# Reshaping a minibinder for a Parabacteroides histidine kinase

The target is a histidine kinase domain-containing protein from Parabacteroides, possibly just one domain of it. The binding site spans helices, strands and adjoining loops, and the binder has 88 residues. All structures and binding effects here are computed, not measured.

Target sequence: MNFDLVSHELRTPLTLIINPLEDLLSHSAFSTEVKNALQLMRKNTQRLLLLVNNLMDVQKYDAHKMVLQKEKFNLAEFIKELYDSFISIANHRHITFTQKNDIPDCFCVYYDRQEVEKVLFNLLSNAFKFTPEKGTIEMKLSVLSNESDLVRVRSW

Starting binder, the first running best: MRIELEVPRPGENTPIMRVIIPLDPSAEGYRPPPLPDGPLASELAILSLVPIIDPDSEESPAERRRRFDEMIESNRRFAEAWRARMRQ

The predicted pose of the binder on its target:
């Protein structure tokens, strides 16, 4: 089954649409009607990209056992990229989307980067799906010690 | 990696969901970088969503509760599917 190939083939044209669309929205003086149409196109293109990423998860589950591909990566940089991926949606929907990082800028972890990305994308997508306009979403990155944070989690 | 669901008390701005990544220094000689809270932080919480409380919202309390419950249920279903994949 060539689902991985189809998913990759879909991601490429979506990227070729998203990039010029973001350029037009960032630096163009268009009428309100044109800007609204461009924003709608961006919203739908971002939704398609999320669907393609979800399809890749199904293909991975169906075609291969889930074997973690652990690697060292800069988590602080990764989280910044993830935050930036959703800021356009937040601005379009007038959702206050903030980030709080309690770790240094060069914080590396050893784990499967793609798996972390898939999980976080799904959870953030749900947060945006179920948050009304003018709502608030806060993404928080914290270090847990075994004592303080574990006790707080259990209390809830 | 694990996914934890937290249920906030009414009126509190507390995390709803956390994704916890272990900082295991025994894996392939990896050593986590030093952190302000000490050299042996064992876990990292990446995604902590704060409950949305808007005092000016026109949403009824019942609508807000249903929306919140739907989000929690959606996250729970995702976490269960993810755990089933990881057991393979």
């Amino acid at each position: 089954m060539n689902f991985d190939l189809v998913s990759h083939e879909l991601r490429t044209p979506l990227t070729l649409i998203i990039n010029p669309l973001e350029d037009l929205l960032s630096h163009s003086a268009f009428s309100t009607e044109v800007k609204n149409a461009l924003q709608l196109m961006r919203k739908n293109t971002q939704r398609l990209l999320l669907l393609v990423n979800n399809l890749m998860d199904v293909q991975k589950y169906d075609a291969h056992k889930m074997v973690l591909q652990k690697e060292k990566f800069n988590l602080a940089e990764f989280i910044k990229e993830l935050y930036d991926s959703f800021i356009s949606i937040a601005n379009h929907r007038h959702i206050t989307f903030t980030q709080k990082n309690d770790i240094p800028d060069c914080f590396c972890v050893y784990y499967d980067r793609q798996e972390v990305e898939k999980v976080l994308f799904n959870l953030l997508s749900n947060a945006f799906k179920f948050t009304p306009e003018k709502g608030t979403i806060e993404m928080k990155l914290s270090v847990l010690s075994n004592e303080s944070d574990l006790v707080r989690v259990r209390s809830w | 990696m694990r996914i934890e669901l937290e249920v906030p008390r009414p009126g509190e701005n507390t995390p709803i969901m956390r994704v916890i990544i272990p900082l295991d220094p025994s894996a392939e000689g990896y050593r986590p970088p030093p952190l302000p809270d000490g050299p042996l932080a064992s876990e990292l919480a990446i995604l902590s969503l704060v409950p949305i409380i808007d005092p000016d919202s026109e949403e009824s309390p019942a609508e807000r509760r249903r929306r919140f419950d739907e989000m929690i249920e959606s996250n729970r279903r995702f976490a269960e599917a993810w755990r089933a994949r990881m057991r393979q």

Every swap is in the binder, and each mutant is made from the running best.

## Mutant 1

Q: Is I21A + E43P + I52L + M71A worth making?

A: Probably not; predicted binding falls sharply, leaving no reliable pose. Binder Glu43 had paired its backbone with target Leu144, and proline lacks the amide hydrogen for such pairing. The alanines also shorten side chains that touched target Tyr111, Val116 and Phe130. Any of these could contribute.

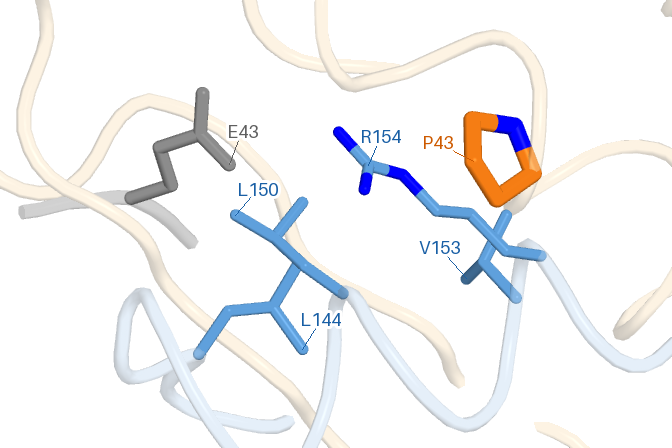
E43P laid onto the earlier pose near target Leu144, with the old side chain gray, the new one orange and target residues blue. The close-ups each come from a single predicted structure, whose polar contacts are dashed; some don't hold up in repeat predictions, and the text doesn't count them.

## Mutant 2

Q: How does M1Y + D37Y + E43I + I46F alter recognition of the target?

A: Predicted recognition worsens greatly, and no convincing complex forms. Binder Met1 had nestled against target Tyr111, Glu115, Val116 and Val119, and binder Ile46 against target Leu120 and Leu141. Rigid rings may fit these spots poorly.

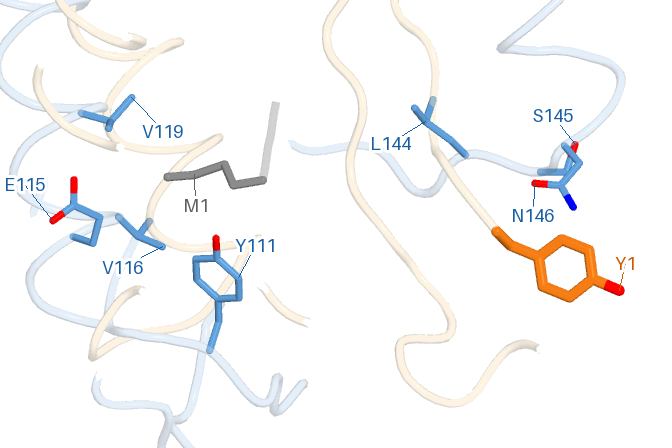
M1Y laid onto the earlier pose beside target Tyr111, Glu115, Val116 and Val119.

## Mutant 3

Q: True or false: L5Q binds less tightly than the running best.

A: False; it is predicted to bind more tightly and becomes the running best. Neither leucine nor glutamine at this first-strand position holds steady contact with the target, so contacts do not explain the gain.

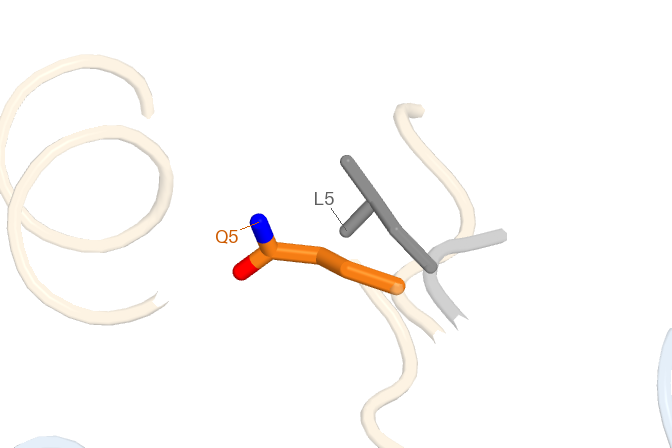
L5Q, with no target residue near enough to draw.

## Mutant 4

Q: Is E6D + A41G + E70D better, worse or a tie?

A: A predicted tie, so the running best stays. Binder positions 6 and 41 only graze the target before and after, and Asp70 rests on target Phe130 as glutamate did. Binder Asn75 loses contact with target Leu123 at no apparent cost.

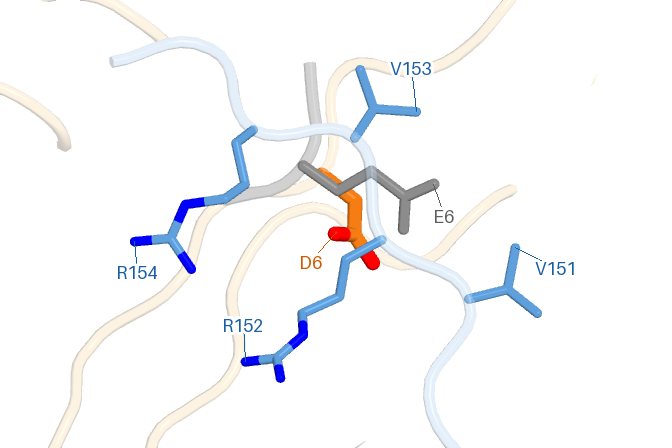
E6D near target Arg152 and Arg154.

## Mutant 5

Q: Is I21A + L44A + L49R worth trying?

A: Probably not; a large drop is predicted, with no dependable pose. All three original side chains made hydrophobic contacts: binder Leu44 with target Leu75, Phe107 and Val143, for example. Shrinking two and putting a charge by target Leu123 and Leu124 plausibly spoils that packing.

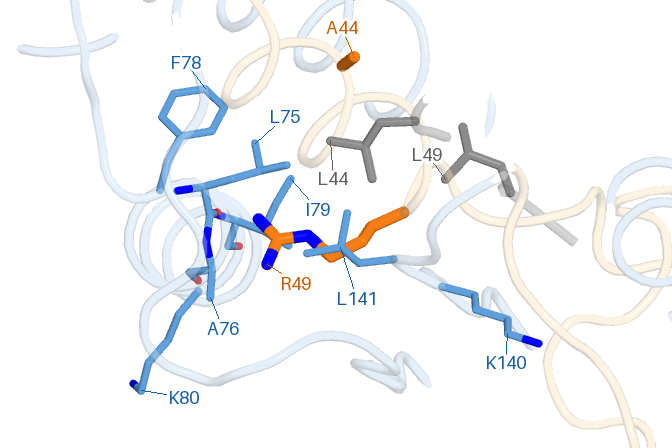
L49R and L44A laid onto the earlier pose, with target Leu75, Ile79 and Leu141.

## Mutant 6

Q: What does E4H + L47E + N75E do to recognition?

A: It becomes far worse in the prediction, which finds no trustworthy pose. Binder Leu47 had lain against target Leu120, Leu124 and Met139, where burying a carboxylate should be costly. Binder Asn75 had hydrogen-bonded to target Asn126, so that swap is also suspect.

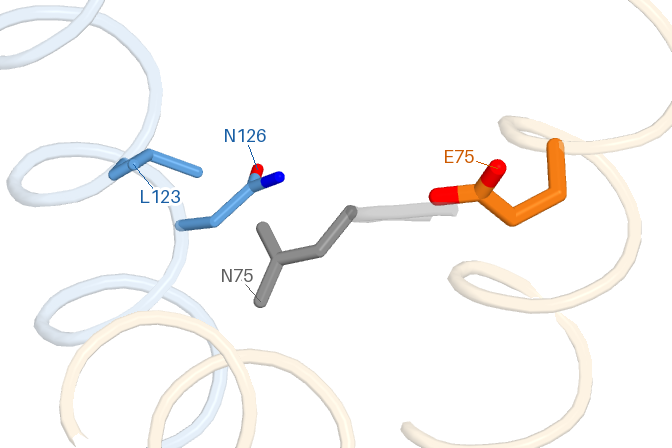
N75E laid onto the earlier pose beside target Leu123 and Asn126.

## Mutant 7

Q: True or false: M71I binds less tightly than the running best.

A: True, by prediction. This helix position still touches target Phe130, but binder Leu47 loses target Leu120 and Met139, and binder Asn75 loses target Leu123. Isoleucine branches near the backbone and may seat the helix less well than flexible methionine.

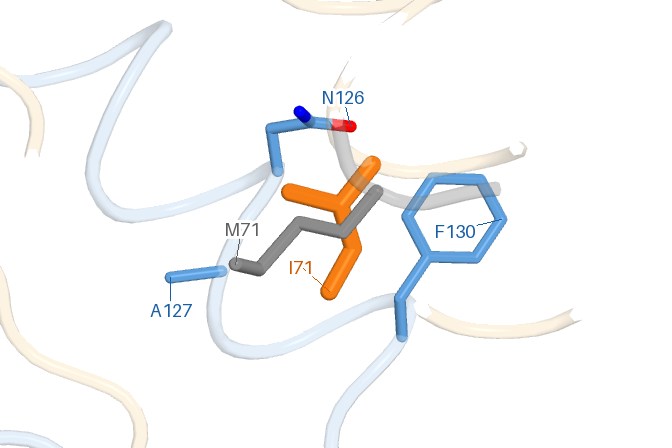
M71I beside target Asn126, Ala127 and Phe130.

## Mutant 8

Q: Better, worse or tie: E4A + A41P + L44F + I46F?

A: Worse, as modelled. Binder position 46 leaves target Ile79, Leu120 and Leu141 for Leu144 and Leu150, while Phe44 only skims the surface. Binder Glu43 loses its backbone bond to target Leu144. The third strand seems to slip, and new first-strand contacts do not compensate.

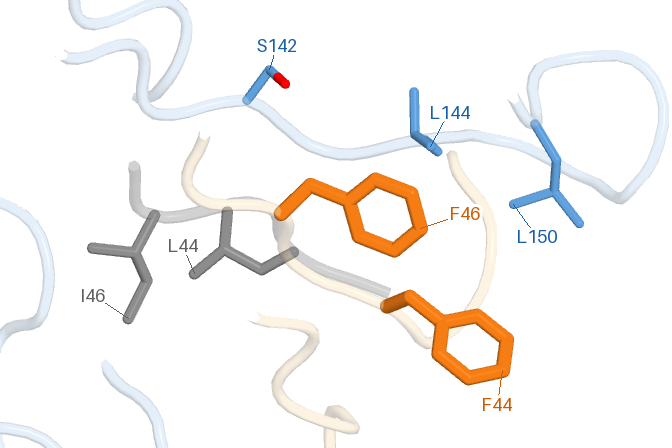
I46F and L44F near target Ser142, Leu144 and Leu150, with the old binder laid onto the new pose.

## Mutant 9

Q: Would Y30F + P39R + A41L + A45E pay off?

A: Probably not; predicted binding drops steeply and the pose becomes uncertain. Binder Tyr30 had covered target Cys108, Val109 and Tyr110, and phenylalanine removes its hydroxyl. The other swaps alter the approach to target Ser142 through Ser145. No single culprit can be identified.

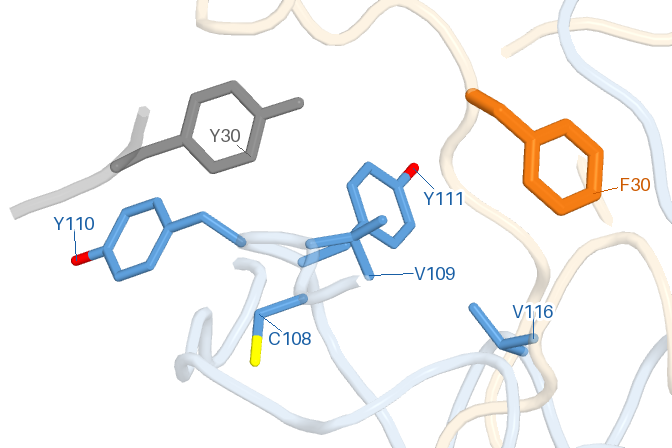
Y30F laid onto the earlier pose beside target Cys108, Val109 and Tyr110.

## Mutant 10

Q: How does P33Y + L35V + M71I change recognition?

A: Predicted recognition worsens. Binder position 33 moves from target Phe107 to Pro104, and the shorter Val35 no longer holds target Val143. M71I is unfavorable alone, so the cost of the loop swaps is unclear.

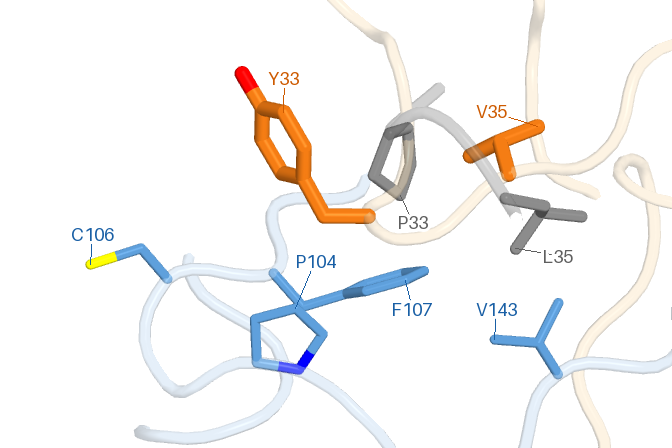
P33Y and L35V near target Pro104, Phe107 and Val143.

## Mutant 11

Q: True or false: I16W + A41L + N75H binds less tightly than the running best.

A: True; the predicted loss is large, and no pose is credible. Two swaps add bulk where the binder had only brushed the target. The third replaces binder Asn75, a hydrogen-bond partner of target Asn126. Crowding or a disturbed bond could be responsible.

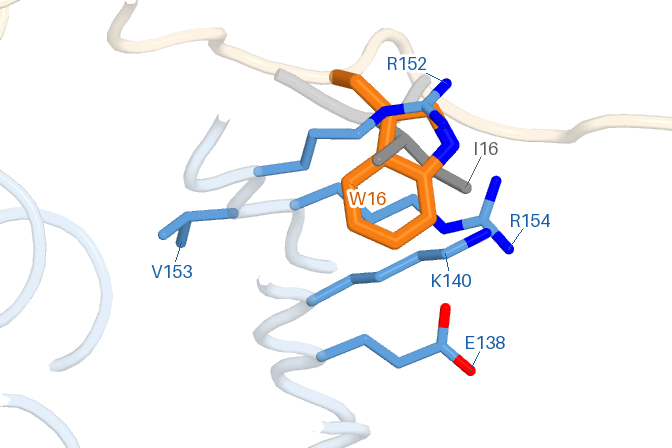
I16W with target Glu138, Lys140 and Arg154.

## Mutant 12

Q: Is L44F + D54N + R85Q better, worse or a tie?

A: A predicted tie, leaving the running best unchanged. Binder position 44 trades hydrophobic packing for a backbone bond to target Leu144 and contacts with Asn146 and Glu147. Gln85 gives up the salt bridge to target Glu115 but escapes the like charge of target Lys118. These effects may cancel.

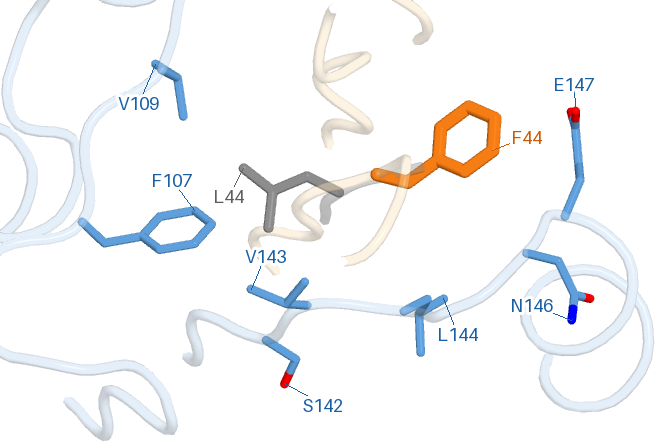
L44F near target Leu144, Asn146 and Glu147.

## Mutant 13

Q: Is L47P + L49F + P51I worth making?

A: Probably not; binding is predicted to fall. Binder position 47 keeps target Met139 and gains Ile79, but loses Leu120 and Leu124. Phe49 stays on target Leu123 and Leu124, and Ile51 meets target Thr131. Proline in mid-strand may hinder backbone pairing.

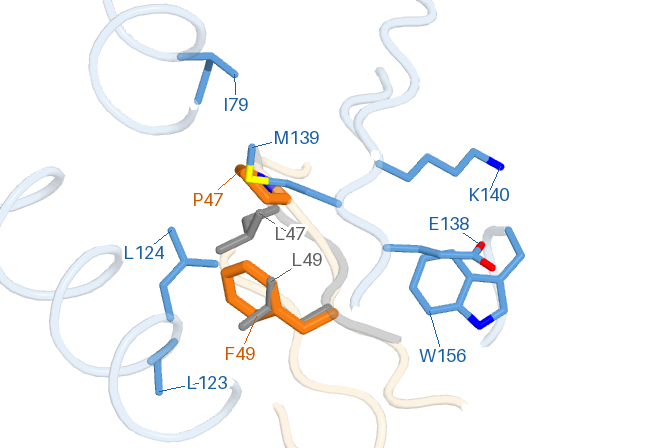
L49F and L47P with target Ile79, Leu123, Leu124 and Met139.

## Mutant 14

Q: How does P33V + R67K + F78M + R85L affect recognition?

A: Recognition is predicted to worsen. Unlike arginine, binder Lys67 makes no hydrogen bond to the backbone of target Phe130. Met78 loses target Asn122, and Leu85 exchanges the salt bridge for packing on target Val58 and Tyr61. Together these probably loosen the helix.

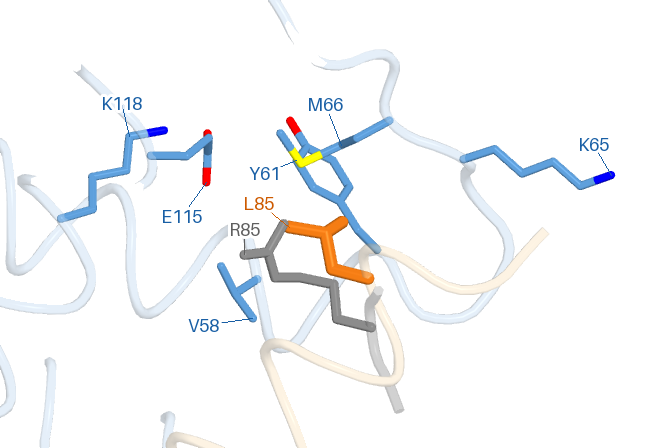
R85L near target Val58, Tyr61, Glu115 and Lys118.

## Mutant 15

Q: True or false: M71W binds less tightly than the running best.

A: True; this one swap greatly weakens predicted binding and leaves no reliable pose. Tryptophan is probably too bulky for the space beside target Phe130. With M71I, this suggests that shape matters here as well as hydrophobicity.

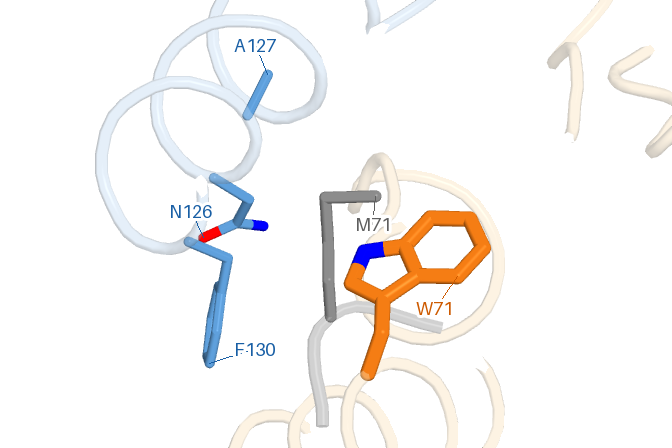
M71W beside target Asn126, Ala127 and Phe130.

## Mutant 16

Q: Better, worse or tie: A45E + L49A + P51I + I53D?

A: Better by prediction, and all four swaps enter the running best. The pose shifts. Binder Ala49 gives up hydrophobic packing but pairs its backbone with target Glu138, while Ile51, with an amide hydrogen that proline lacked, pairs with target Thr136. Glu45 adds a salt bridge to target Arg152, and Asp53 grazes target Pro132.

Longer strand pairing is a plausible cause. A45E and P51I also occur in less favorable mutants, so context matters.

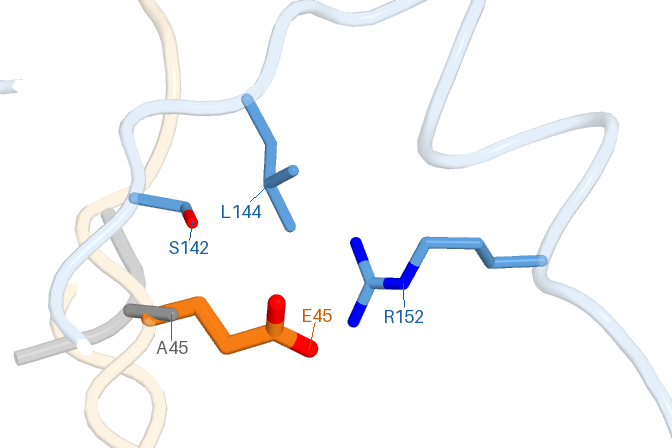
A45E with target Ser142, Leu144 and Arg152.

## Mutant 17

Q: Is E28P + P39E + S48V worth trying?

A: Probably, yes. A gain is predicted, and this becomes the running best. Binder Val48 settles on target Leu124, which serine only brushed, and valine suits strands. Glu39 hydrogen-bonds to target Ser145 despite the nearby negative Glu147, and Pro28 lightly touches target Tyr110. Their separate contributions are unknown.

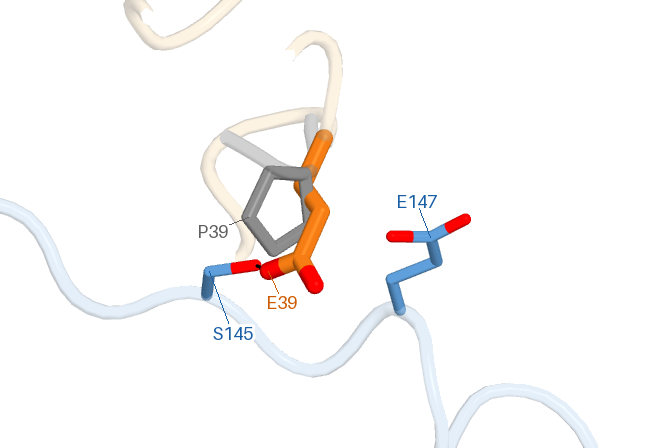
P39E beside target Ser145 and Glu147.

## What the predictions favor

The overall best carries L5Q + E28P + P39E + A45E + S48V + L49A + P51I + I53D. It is predicted to bind far better than the start, with a confidently modelled interface.

Final binder: MRIEQEVPRPGENTPIMRVIIPLDPSAPGYRPPPLPDGELASELEILVAVIIDDPDSEESPAERRRRFDEMIESNRRFAEAWRARMRQ

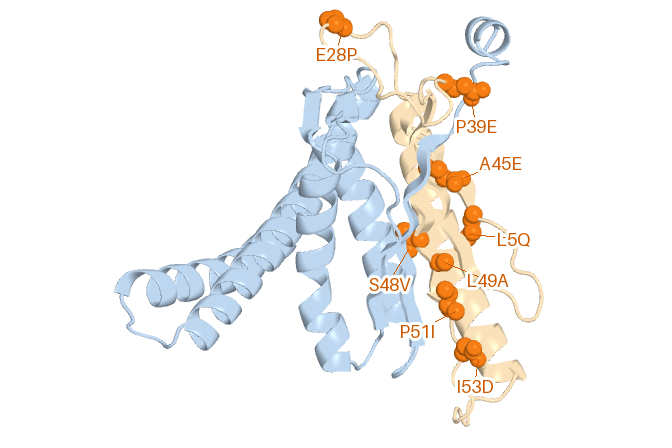
The final complex, with the target pale blue, the binder pale orange and changed side chains as orange spheres.

The predictions favor a long binder strand, positions 42 to 51, pairing with target Leu144, Ser142, Lys140, Glu138 and Thr136. Aliphatic side chains at binder positions 44, 46, 48 and 50 cover target Leu75, Leu120, Leu124 and Ala127. Binder Met1, Ile21 and Tyr30 supply further packing along target Cys108 to Tyr111.

On the binder helix, the models favor methionine at 71 against target Phe130, with Arg67 bonding to that residue's backbone. Binder Ser74 and Asn75 offer small polar groups to target Asn126, while aromatic Phe78 and Trp82 cover target Val119.

The clearest things to avoid are isoleucine and tryptophan at binder position 71. Combined swaps also caution, less conclusively, against proline within the pairing strand, a ring at 46, alanine at 21 and charges facing the target's leucines.